# A nanobody against a PIN-family toxin

A binder at this site has to grip a helical surface rich in alanine, leucine and isoleucine, while accommodating the polar side chains and exposed backbone around it. Nonpolar surface rewards close fit, but hydrogen-bonding groups are costly to bury without a partner. The target is the putative PIN-family toxin component of a toxin-antitoxin system from Pseudomonadota, and the binder is a 117-residue nanobody. All structures and binding effects here are computed, not measured, and could be mistaken.

Target sequence: MRWVLDTNVIVAAFRSRDGASNQILRHAIDQRFDLLLSTALFLEYEAVLKRDEIRAVPRHSLSDVDRIMASIAALATPVDILFRTRPRLRDAGDEMILEVALNGMASAIVTHNLRDFETHPPPECEVLVPRVALEKLIK

Starting nanobody: EVQLVESGGGLVQPGGSLRLSCAASGGTLSSYGMGWFRQAPGKEREFVAAIGWSRGFTAYADSVKGRFTISADNSKNTAYLQMNSLKPEDTAVYYCAKLSGLFDFDWGQGTLVTVSS

Predicted starting complex, target first:
């Protein structure tokens, strides 16, 4: 399984140790799926995780975020962006997700916000909320 | 248990180069993402570079981008950090790390790099 995780899933993973998003990342460590990532999406994750309001709940130092980013880099499968989408979605963060999914031939996009991707999903690619994605890993 | 041993540290003048090595024993590196971190006296350990287990994905701290290169040779069970254009600010103990769990790393003992005139 080849999955791309929306930034809101990464944020939720570090907000709650018991949530579906955290458990999904634990399964990535166990290689139950390939976590697809581009350089641009990696930088988006880092920028969002370093925002003061994100680091306040739960409390993370900048060095905690650096450790988080090192872990993500260590487990990610790289995707080169050879084909770029033109504005099809409401914001640039969602376009980065779509670009990784298209260029990486993702089987799923995992997101808390299904509406962001329902208009033009990649071919043969599901759009899943974290709870449903986790059920596919643990069945 | 995989053990990591760093080598290649030393004293070098500003503008110089060093290559650090991280040899693994008790397991293979080909199954792990790897990283380098560093710690200067009185400071927290900071991220330097990471390489994915597939070896196609690399990431660097802004302070070293363009000067440092991480690599791995699975056949030699060794990871490397090539450090060029060294500055006094790069003086630190450098630690090799492998990913061992969600946000957990196994660390080597460290190798000292001193950049001074």
């Amino acid at each position: 399984m080849r999955w791309v995780l929306d930034t809101n899933v990464i944020v939720a993973a570090f907000r709650s140790r018991d949530g579906a998003s955290n458990q999904i990342l634990r399964h990535a460590i166990d290689q139950r799926f390939d976590l697809l990532l581009s350089t641009a999406l990696f930088l988006e994750y880092e920028a969002v995780l370093k925002r003061d309001e994100i680091r306040a709940v739960p409390r993370h130092s900048l060095s905690d975020v650096d450790r988080i980013m090192a872990s993500i880099a260590a487990l990610a499968t790289p995707v080169d962006i050879l084909f770029r989408t033109r504005p099809r979605l409401r914001d640039a963060g969602d376009e980065m997700i779509l670009e990784v999914a298209l260029n990486g031939m993702a089987s799923a996009i995992v997101t808390h916000n299904l509406r962001d991707f329902e208009t033009h999903p990649p071919p043969e690619c599901e759009v899943l909320v974290p709870r449903v994605a986790l059920e596919k890993l643990i069945k | 248990e995989v053990q990591l041993v760093e080598s290649g540290g030393g004293l070098v003048q500003p503008g110089g180069s060093l290559r650090l090595s991280c040899a693994a024993s008790g397991g293979t590196l080909s199954s792990y993402g790897m990283g380098w971190f560093r710690q200067a006296p009185g400071k927290e350990r900071e991220f330097v570079a990471a390489i994915g287990w597939s070896r196609g994905f690399t990431a660097y701290a802004d302070s070293v981008k363009g000067r440092f290169t991480i690599s791995a040779d699975n056949s030699k069970n060794t990871a490397y950090l090539q450090m060029n254009s060294l500055k006094p600010e790069d003086t630190a103990v450098y630690y090799c790390a492998k990913l061992s769990g969600l946000f957990d790393f196994d660390w080597g003992q460290g190798t000292l790099v001193t950049v001074s005139s």

Numbering is sequential along each chain and follows no antibody scheme. At the start, the binder's CDR3 residues L99, L102, F103 and F105 cover a helical patch that includes target L25, I29, I68 and S71. In CDR2, binder W53 hydrogen-bonds to the backbone of target A74 and L75, and binder F57 lies between target F42 and P78. Framework residues also reach target S63 and A70. Every substitution is in the binder, and each trial is built on and compared with the running best.

## The CDR1 edge

In trial 1, S31T appears to improve binding to the target. The original serine in CDR1 only grazes target Q31, whereas the threonine forms a hydrogen bond to it through the backbone. Since the bond does not use the new side chain, the substitution may work by adjusting the loop's position. The gain comes even though binder W53 loses contacts with target A74 and L75. S31T is carried forward.

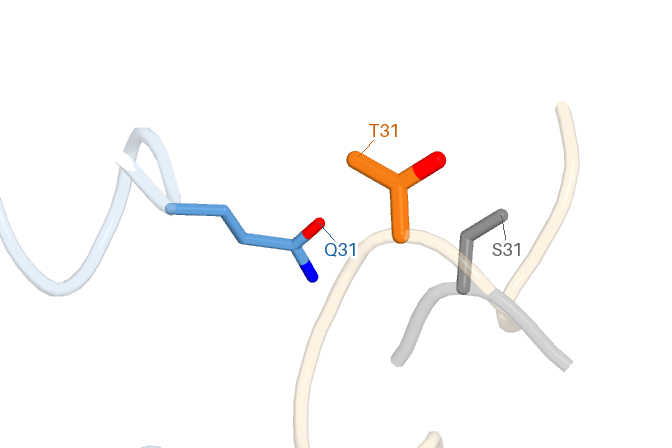
S31T beside target Q31, with the old side chain in gray, the new one in orange and target residues in blue. In every panel, a dashed line is a polar contact in that particular model; the text counts only contacts that most of the models share.

## The loops along the target helices

Trial 2 puts G52F/L102I on the binder, and predicted binding is sharply down against the running best. Beforehand, G52 in CDR2 sits at the fringe of target A73, A74 and A76, and L102 in CDR3 rests against target N22, L25, R26 and I29. The variant cannot be placed reliably, so there are no new contacts to read. A ring may crowd the glycine's space, or isoleucine's earlier branch may spoil the leucine's fit. Neither is kept.

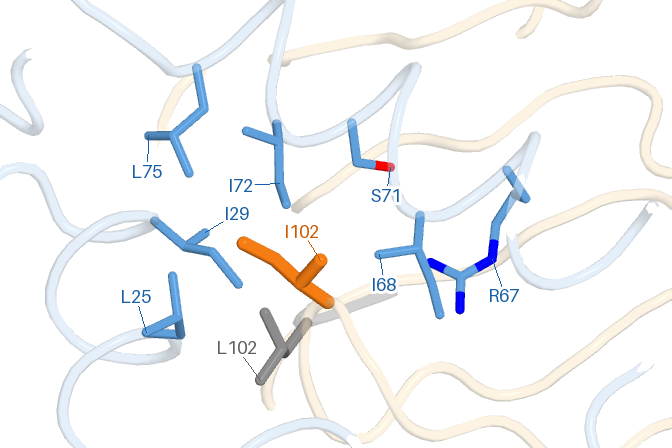
L102I among target L25, I29, I68, S71 and L75.

The G52S/F103Y variant of trial 3 is predicted to be a stronger binder than the running best. Where glycine made little contact, S52 meets target A74 and hydrogen-bonds to the backbone of target A76. A small hydroxyl side chain plausibly suits this spot because it reaches the backbone without needing much room. In CDR3, F103 lay against target I68 and S71, while Y103 lies against target F14 and I68. Binder R55 also gains a bond to the backbone of target A74. The credit cannot be divided, and both substitutions are carried forward.

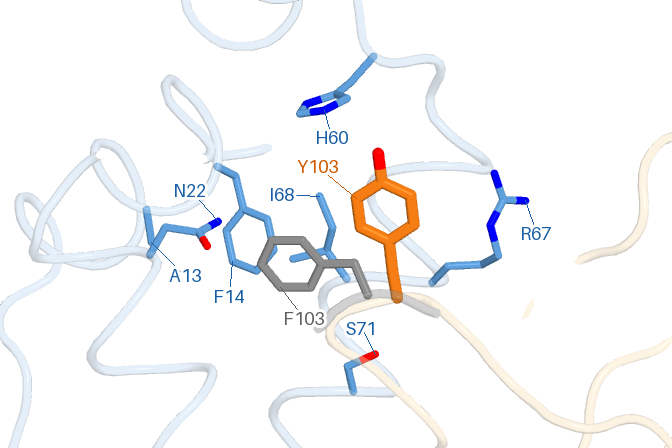
F103Y with target F14, N22, R67, I68 and S71.

In the presence of A50Y/F57M, trial 4, modelled binding appears greatly diminished. F57 spreads across target L37, S38, F42, A73, A76 and P78. Methionine keeps much of this but misses target L37 and S38, suggesting that a flexible chain covers the patch less well than a flat ring. Y50 presses on target A74, where alanine only skimmed the helix, and binder S52 loses its bond to target A76. Either substitution could be responsible, and both are dropped.

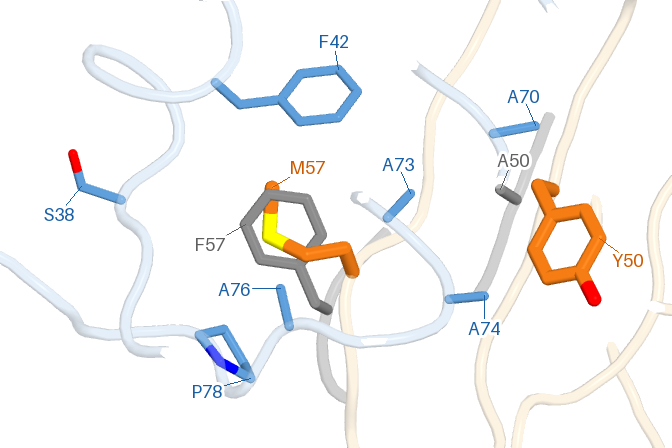
F57M and A50Y facing target S38, F42, A70, A73, A74, A76 and P78.

With G33Y/L102M in place in trial 5, the target is predicted to be engaged far worse than by the running best. G33 in CDR1 is just within reach of target A74. L102 now contacts target F14, L25 and I29, with a backbone hydrogen bond to target S71. No trustworthy complex emerges for the variant. Tyrosine may not fit where there was no side chain, although the loss of leucine's shape could also matter. The running best stands.

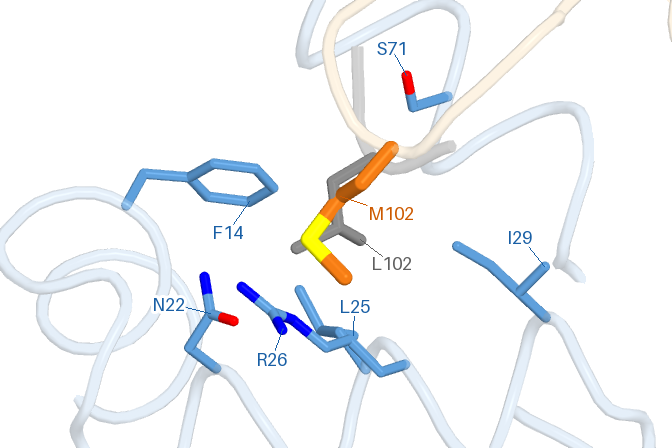
L102M among target F14, N22, L25, R26, I29 and S71.

With G33L/F105D, trial 6, the binder is expected to bind much less tightly. The variant again lacks a dependable binding mode. Leucine adds bulk near target A74, and aspartate replaces a CDR3 ring that covered target A70 and S71. Burying a carboxylate there would probably cost more in lost hydration than these small neighbours could repay. The two effects cannot be separated, and the pair is discarded.

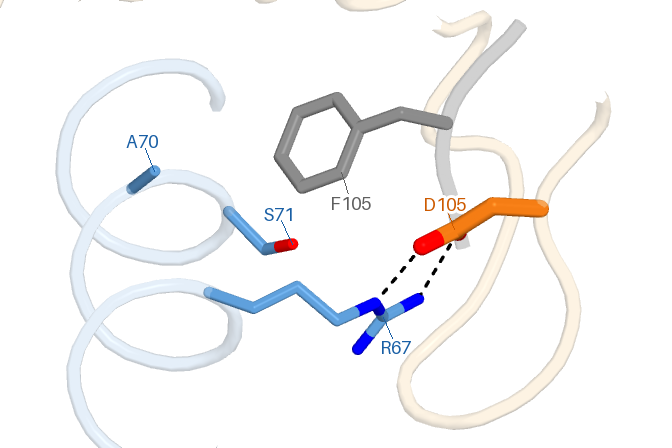
F105D near target R67, A70 and S71.

## The rim and the supporting positions

In trial 7, T31D appears to have no real effect on binding to the target. Aspartate keeps threonine's backbone hydrogen bond to target Q31, which fits the idea that this contact needs no particular side-chain group. Binder S52 and R55 pick up contacts with target L75, without a clear benefit. T31 stays.

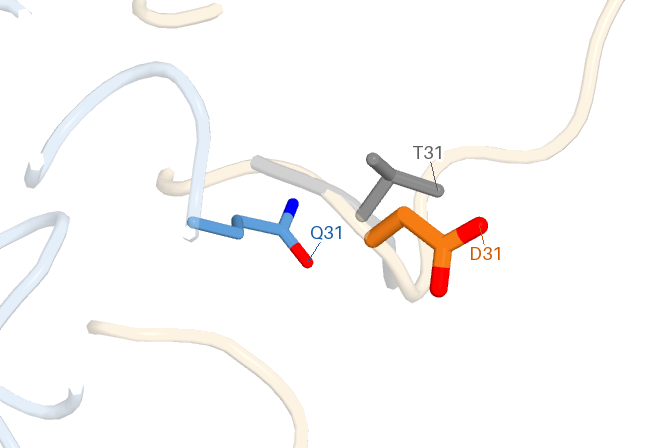
T31D beside target Q31.

Trial 8 puts G33I/G101D on the binder, and computed binding is far below the running best. I33 now leans on target A74. G101 in CDR3 only brushed target I29 and S71, whereas D101 forms a salt bridge with target R26. Binder R55 gains a salt bridge to target D34, but gives up its bond to target A74, and binder T31 loses its bond to target Q31. New charge pairs evidently do not guarantee a better prediction. Replacing the glycines may crowd or reshape the loops, and neither substitution is kept.

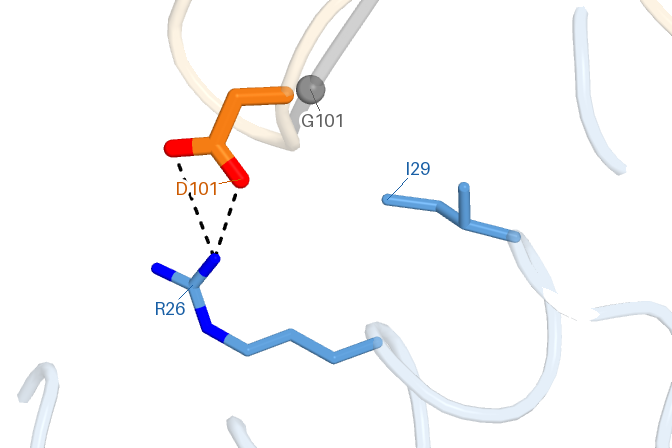
G101D with target R26 and I29.

The S52K/L102V variant of trial 9 is predicted to be much the weaker binder. Lysine still touches target A74 but lacks serine's hydrogen bond to target A76. Valine keeps the backbone bond to target S71 and the contact with target I29, while trading target F14 and L25 for R26 and I68. A long, charged chain may be too much at position 52, and a shorter one too little at 102. Both are dropped.

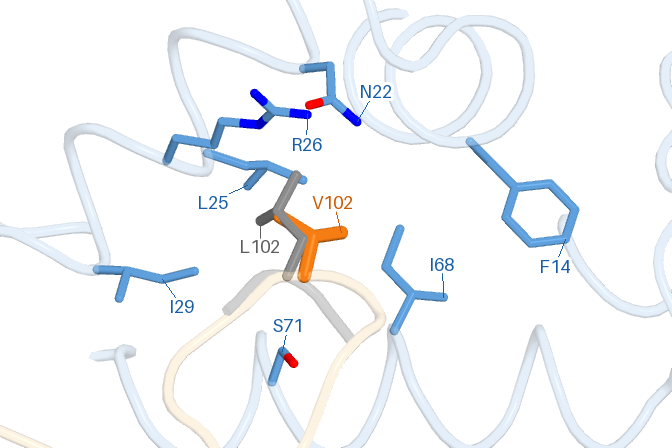
L102V among target F14, L25, R26, I29, I68 and S71.

In the presence of I51L, trial 10, modelled binding appears essentially unaffected. Both isomers have only marginal contact with target A73 and A74, so this CDR2 side chain probably serves mainly the nanobody's own fold. The backbone bond to target S71 passes from binder L102 to Y103, among other shifts with no net effect. I51 is retained.

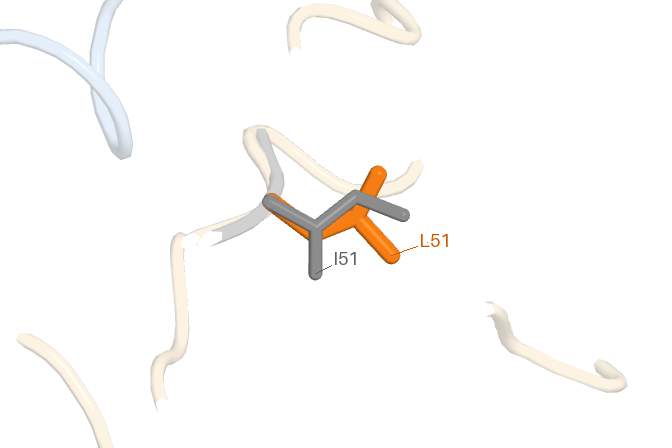
I51L, with no target residue close enough to be drawn.

With T31L/F57N in place in trial 11, predicted engagement of the target is far worse than for the running best. The variant has no credible docked position. T31 had supplied the backbone bond to target Q31, and F57 the broad contact around target F42 and P78. Position 31 has tolerated aspartate, so suspicion falls more on the small, polar asparagine replacing a ring, though leucine is not tested alone. The running best is unchanged.

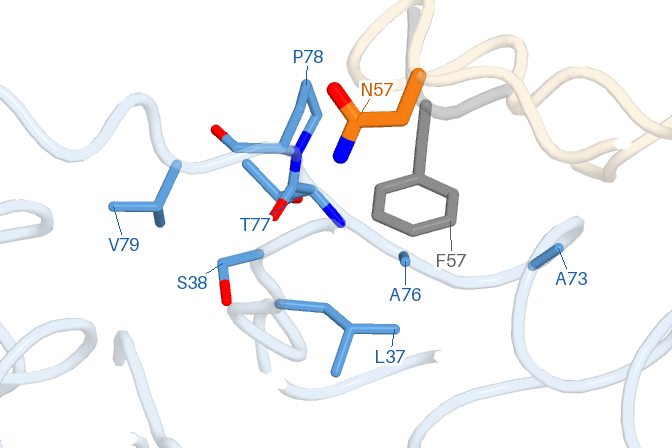
F57N near target L37, S38, A73, A76 and P78, with the variant laid onto the earlier design's pose.

## Around the target's 67–78 segment

With R55K/F105W, trial 12, the binder is expected to bind more tightly. R55 in CDR2 hydrogen-bonded to the backbone of target A74 and A76. K55 bonds to the backbone of target L75 instead and lies along target A76 and T77. Tryptophan extends phenylalanine's coverage of target A70 and S71 to R67 and A74, and adds a hydrogen bond to target S71. An indole offers both a wide face and an NH donor, which plausibly suits a flat helix surface bearing a serine. Neither substitution is isolated, and both are carried forward.

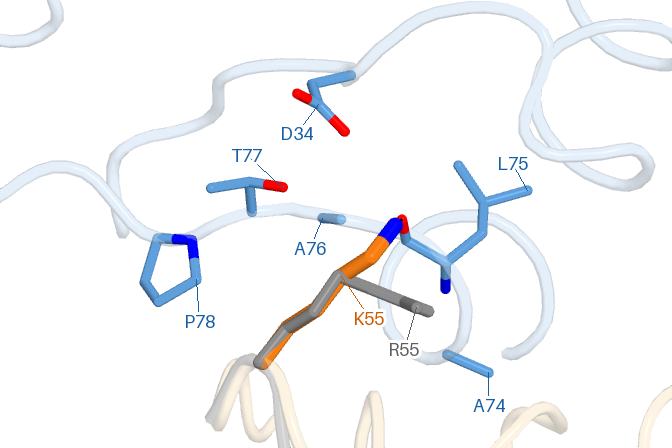
R55K with target D34, A74, L75, A76, T77 and P78.

In trial 13, A50M/G101Y appears to impair binding to the target severely. Methionine turns alanine's faint contact with target A70, A73 and A74 into close packing. Y101, like the glycine, hardly engages the target and only skirts its R26 and I29. Binder W105 loses its hydrogen bond to target S71, and binder L102 its contact with target I68. The added bulk may displace better contacts than it makes. The pair is discarded.

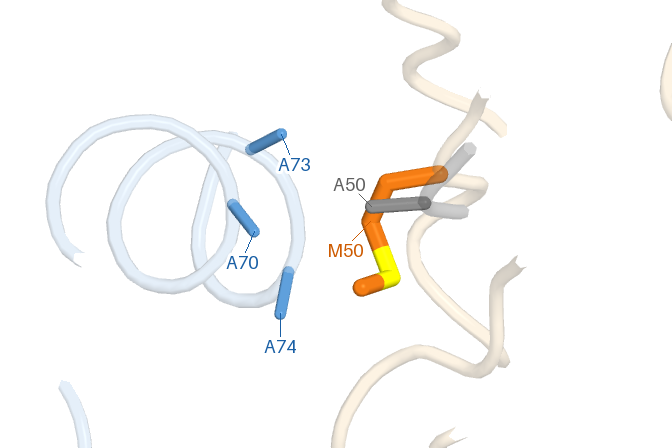
A50M against target A70, A73 and A74.

Trial 14 puts G56I/G101T on the binder, and predicted binding is well down against the running best. I56 in CDR2 settles against target P78, which glycine scarcely reached, while T101 remains peripheral to target I29. Binder K55 loses its bond to target L75, and binder S52 its contact with that residue. Beta-branched residues allow fewer backbone shapes than glycine, so either loop may be strained. Neither substitution is kept.

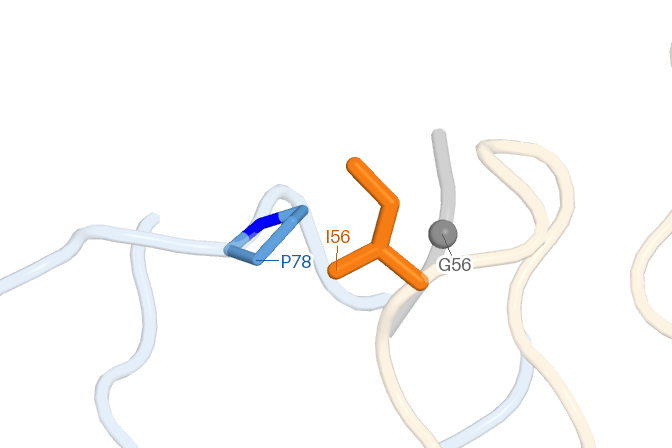
G56I beside target P78.

The Y103S variant of trial 15 is predicted to be neither stronger nor weaker than the running best. Tyrosine by now contacts target R17 and I68. Serine touches target R67 and I68 and takes over the backbone bond to target S71 from binder L102, which itself gains target F14 and R26. The ring thus seems dispensable here, perhaps because its neighbour compensates. Y103 stays.

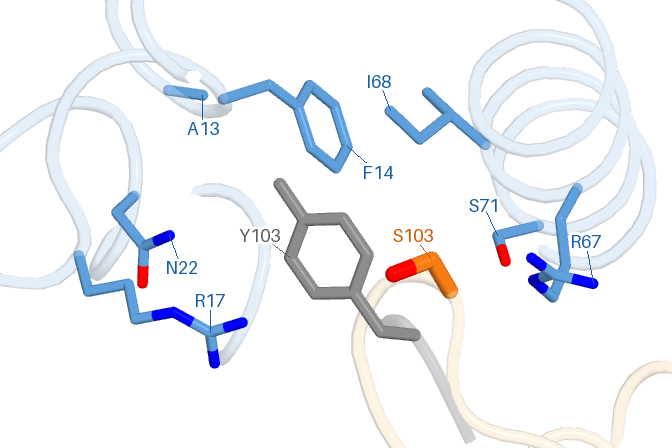
Y103S with target F14, R17, R67, I68 and S71.

## What the target wants

The best design overall comes from trial 12 and carries S31T/G52S/R55K/F103Y/F105W. It is predicted to bind far better than the starting nanobody, and its interface is modelled with confidence.

Final nanobody: EVQLVESGGGLVQPGGSLRLSCAASGGTLSTYGMGWFRQAPGKEREFVAAISWSKGFTAYADSVKGRFTISADNSKNTAYLQMNSLKPEDTAVYYCAKLSGLYDWDWGQGTLVTVSS

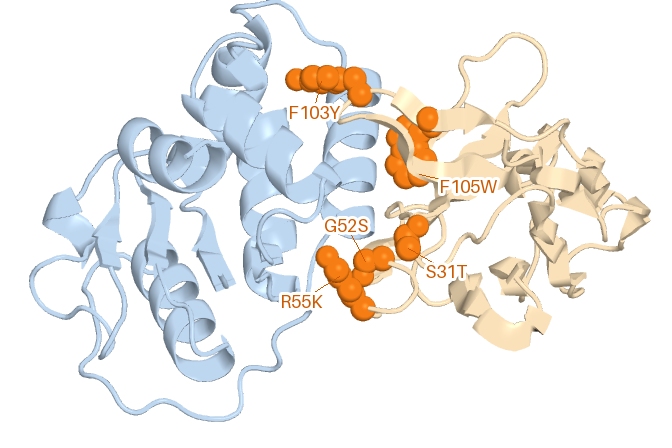
The whole final complex, with the target in pale blue, the binder in pale orange and the side chains that differ from the start as orange spheres.

The predictions favor nonpolar coverage of the helices, supported by hydrogen bonds to the target's backbone. On the binder, that means an aromatic ring at 57 over target F42 and P78, leucine at 102 against target L25 and I29, and tryptophan at 105 along target R67 to A74. A small serine at 52 and lysine at 55 bond to the backbone of target A76 and L75, respectively. Binder F47, A59 and L99 complete the packing. Position 31 accepts threonine or aspartate, 51 isoleucine or leucine, and 103 tyrosine or serine.

The predictions disfavor side chains at the binder's glycines 33, 56 and 101, bulk at 50 or 52, replacements for L102 or F57, and aspartate at 105. Each of these warnings comes from paired substitutions, so the individual blame is uncertain. Taken together, they suggest keeping small residues where the loops approach the target and distrusting new contacts that displace existing hydrogen bonds.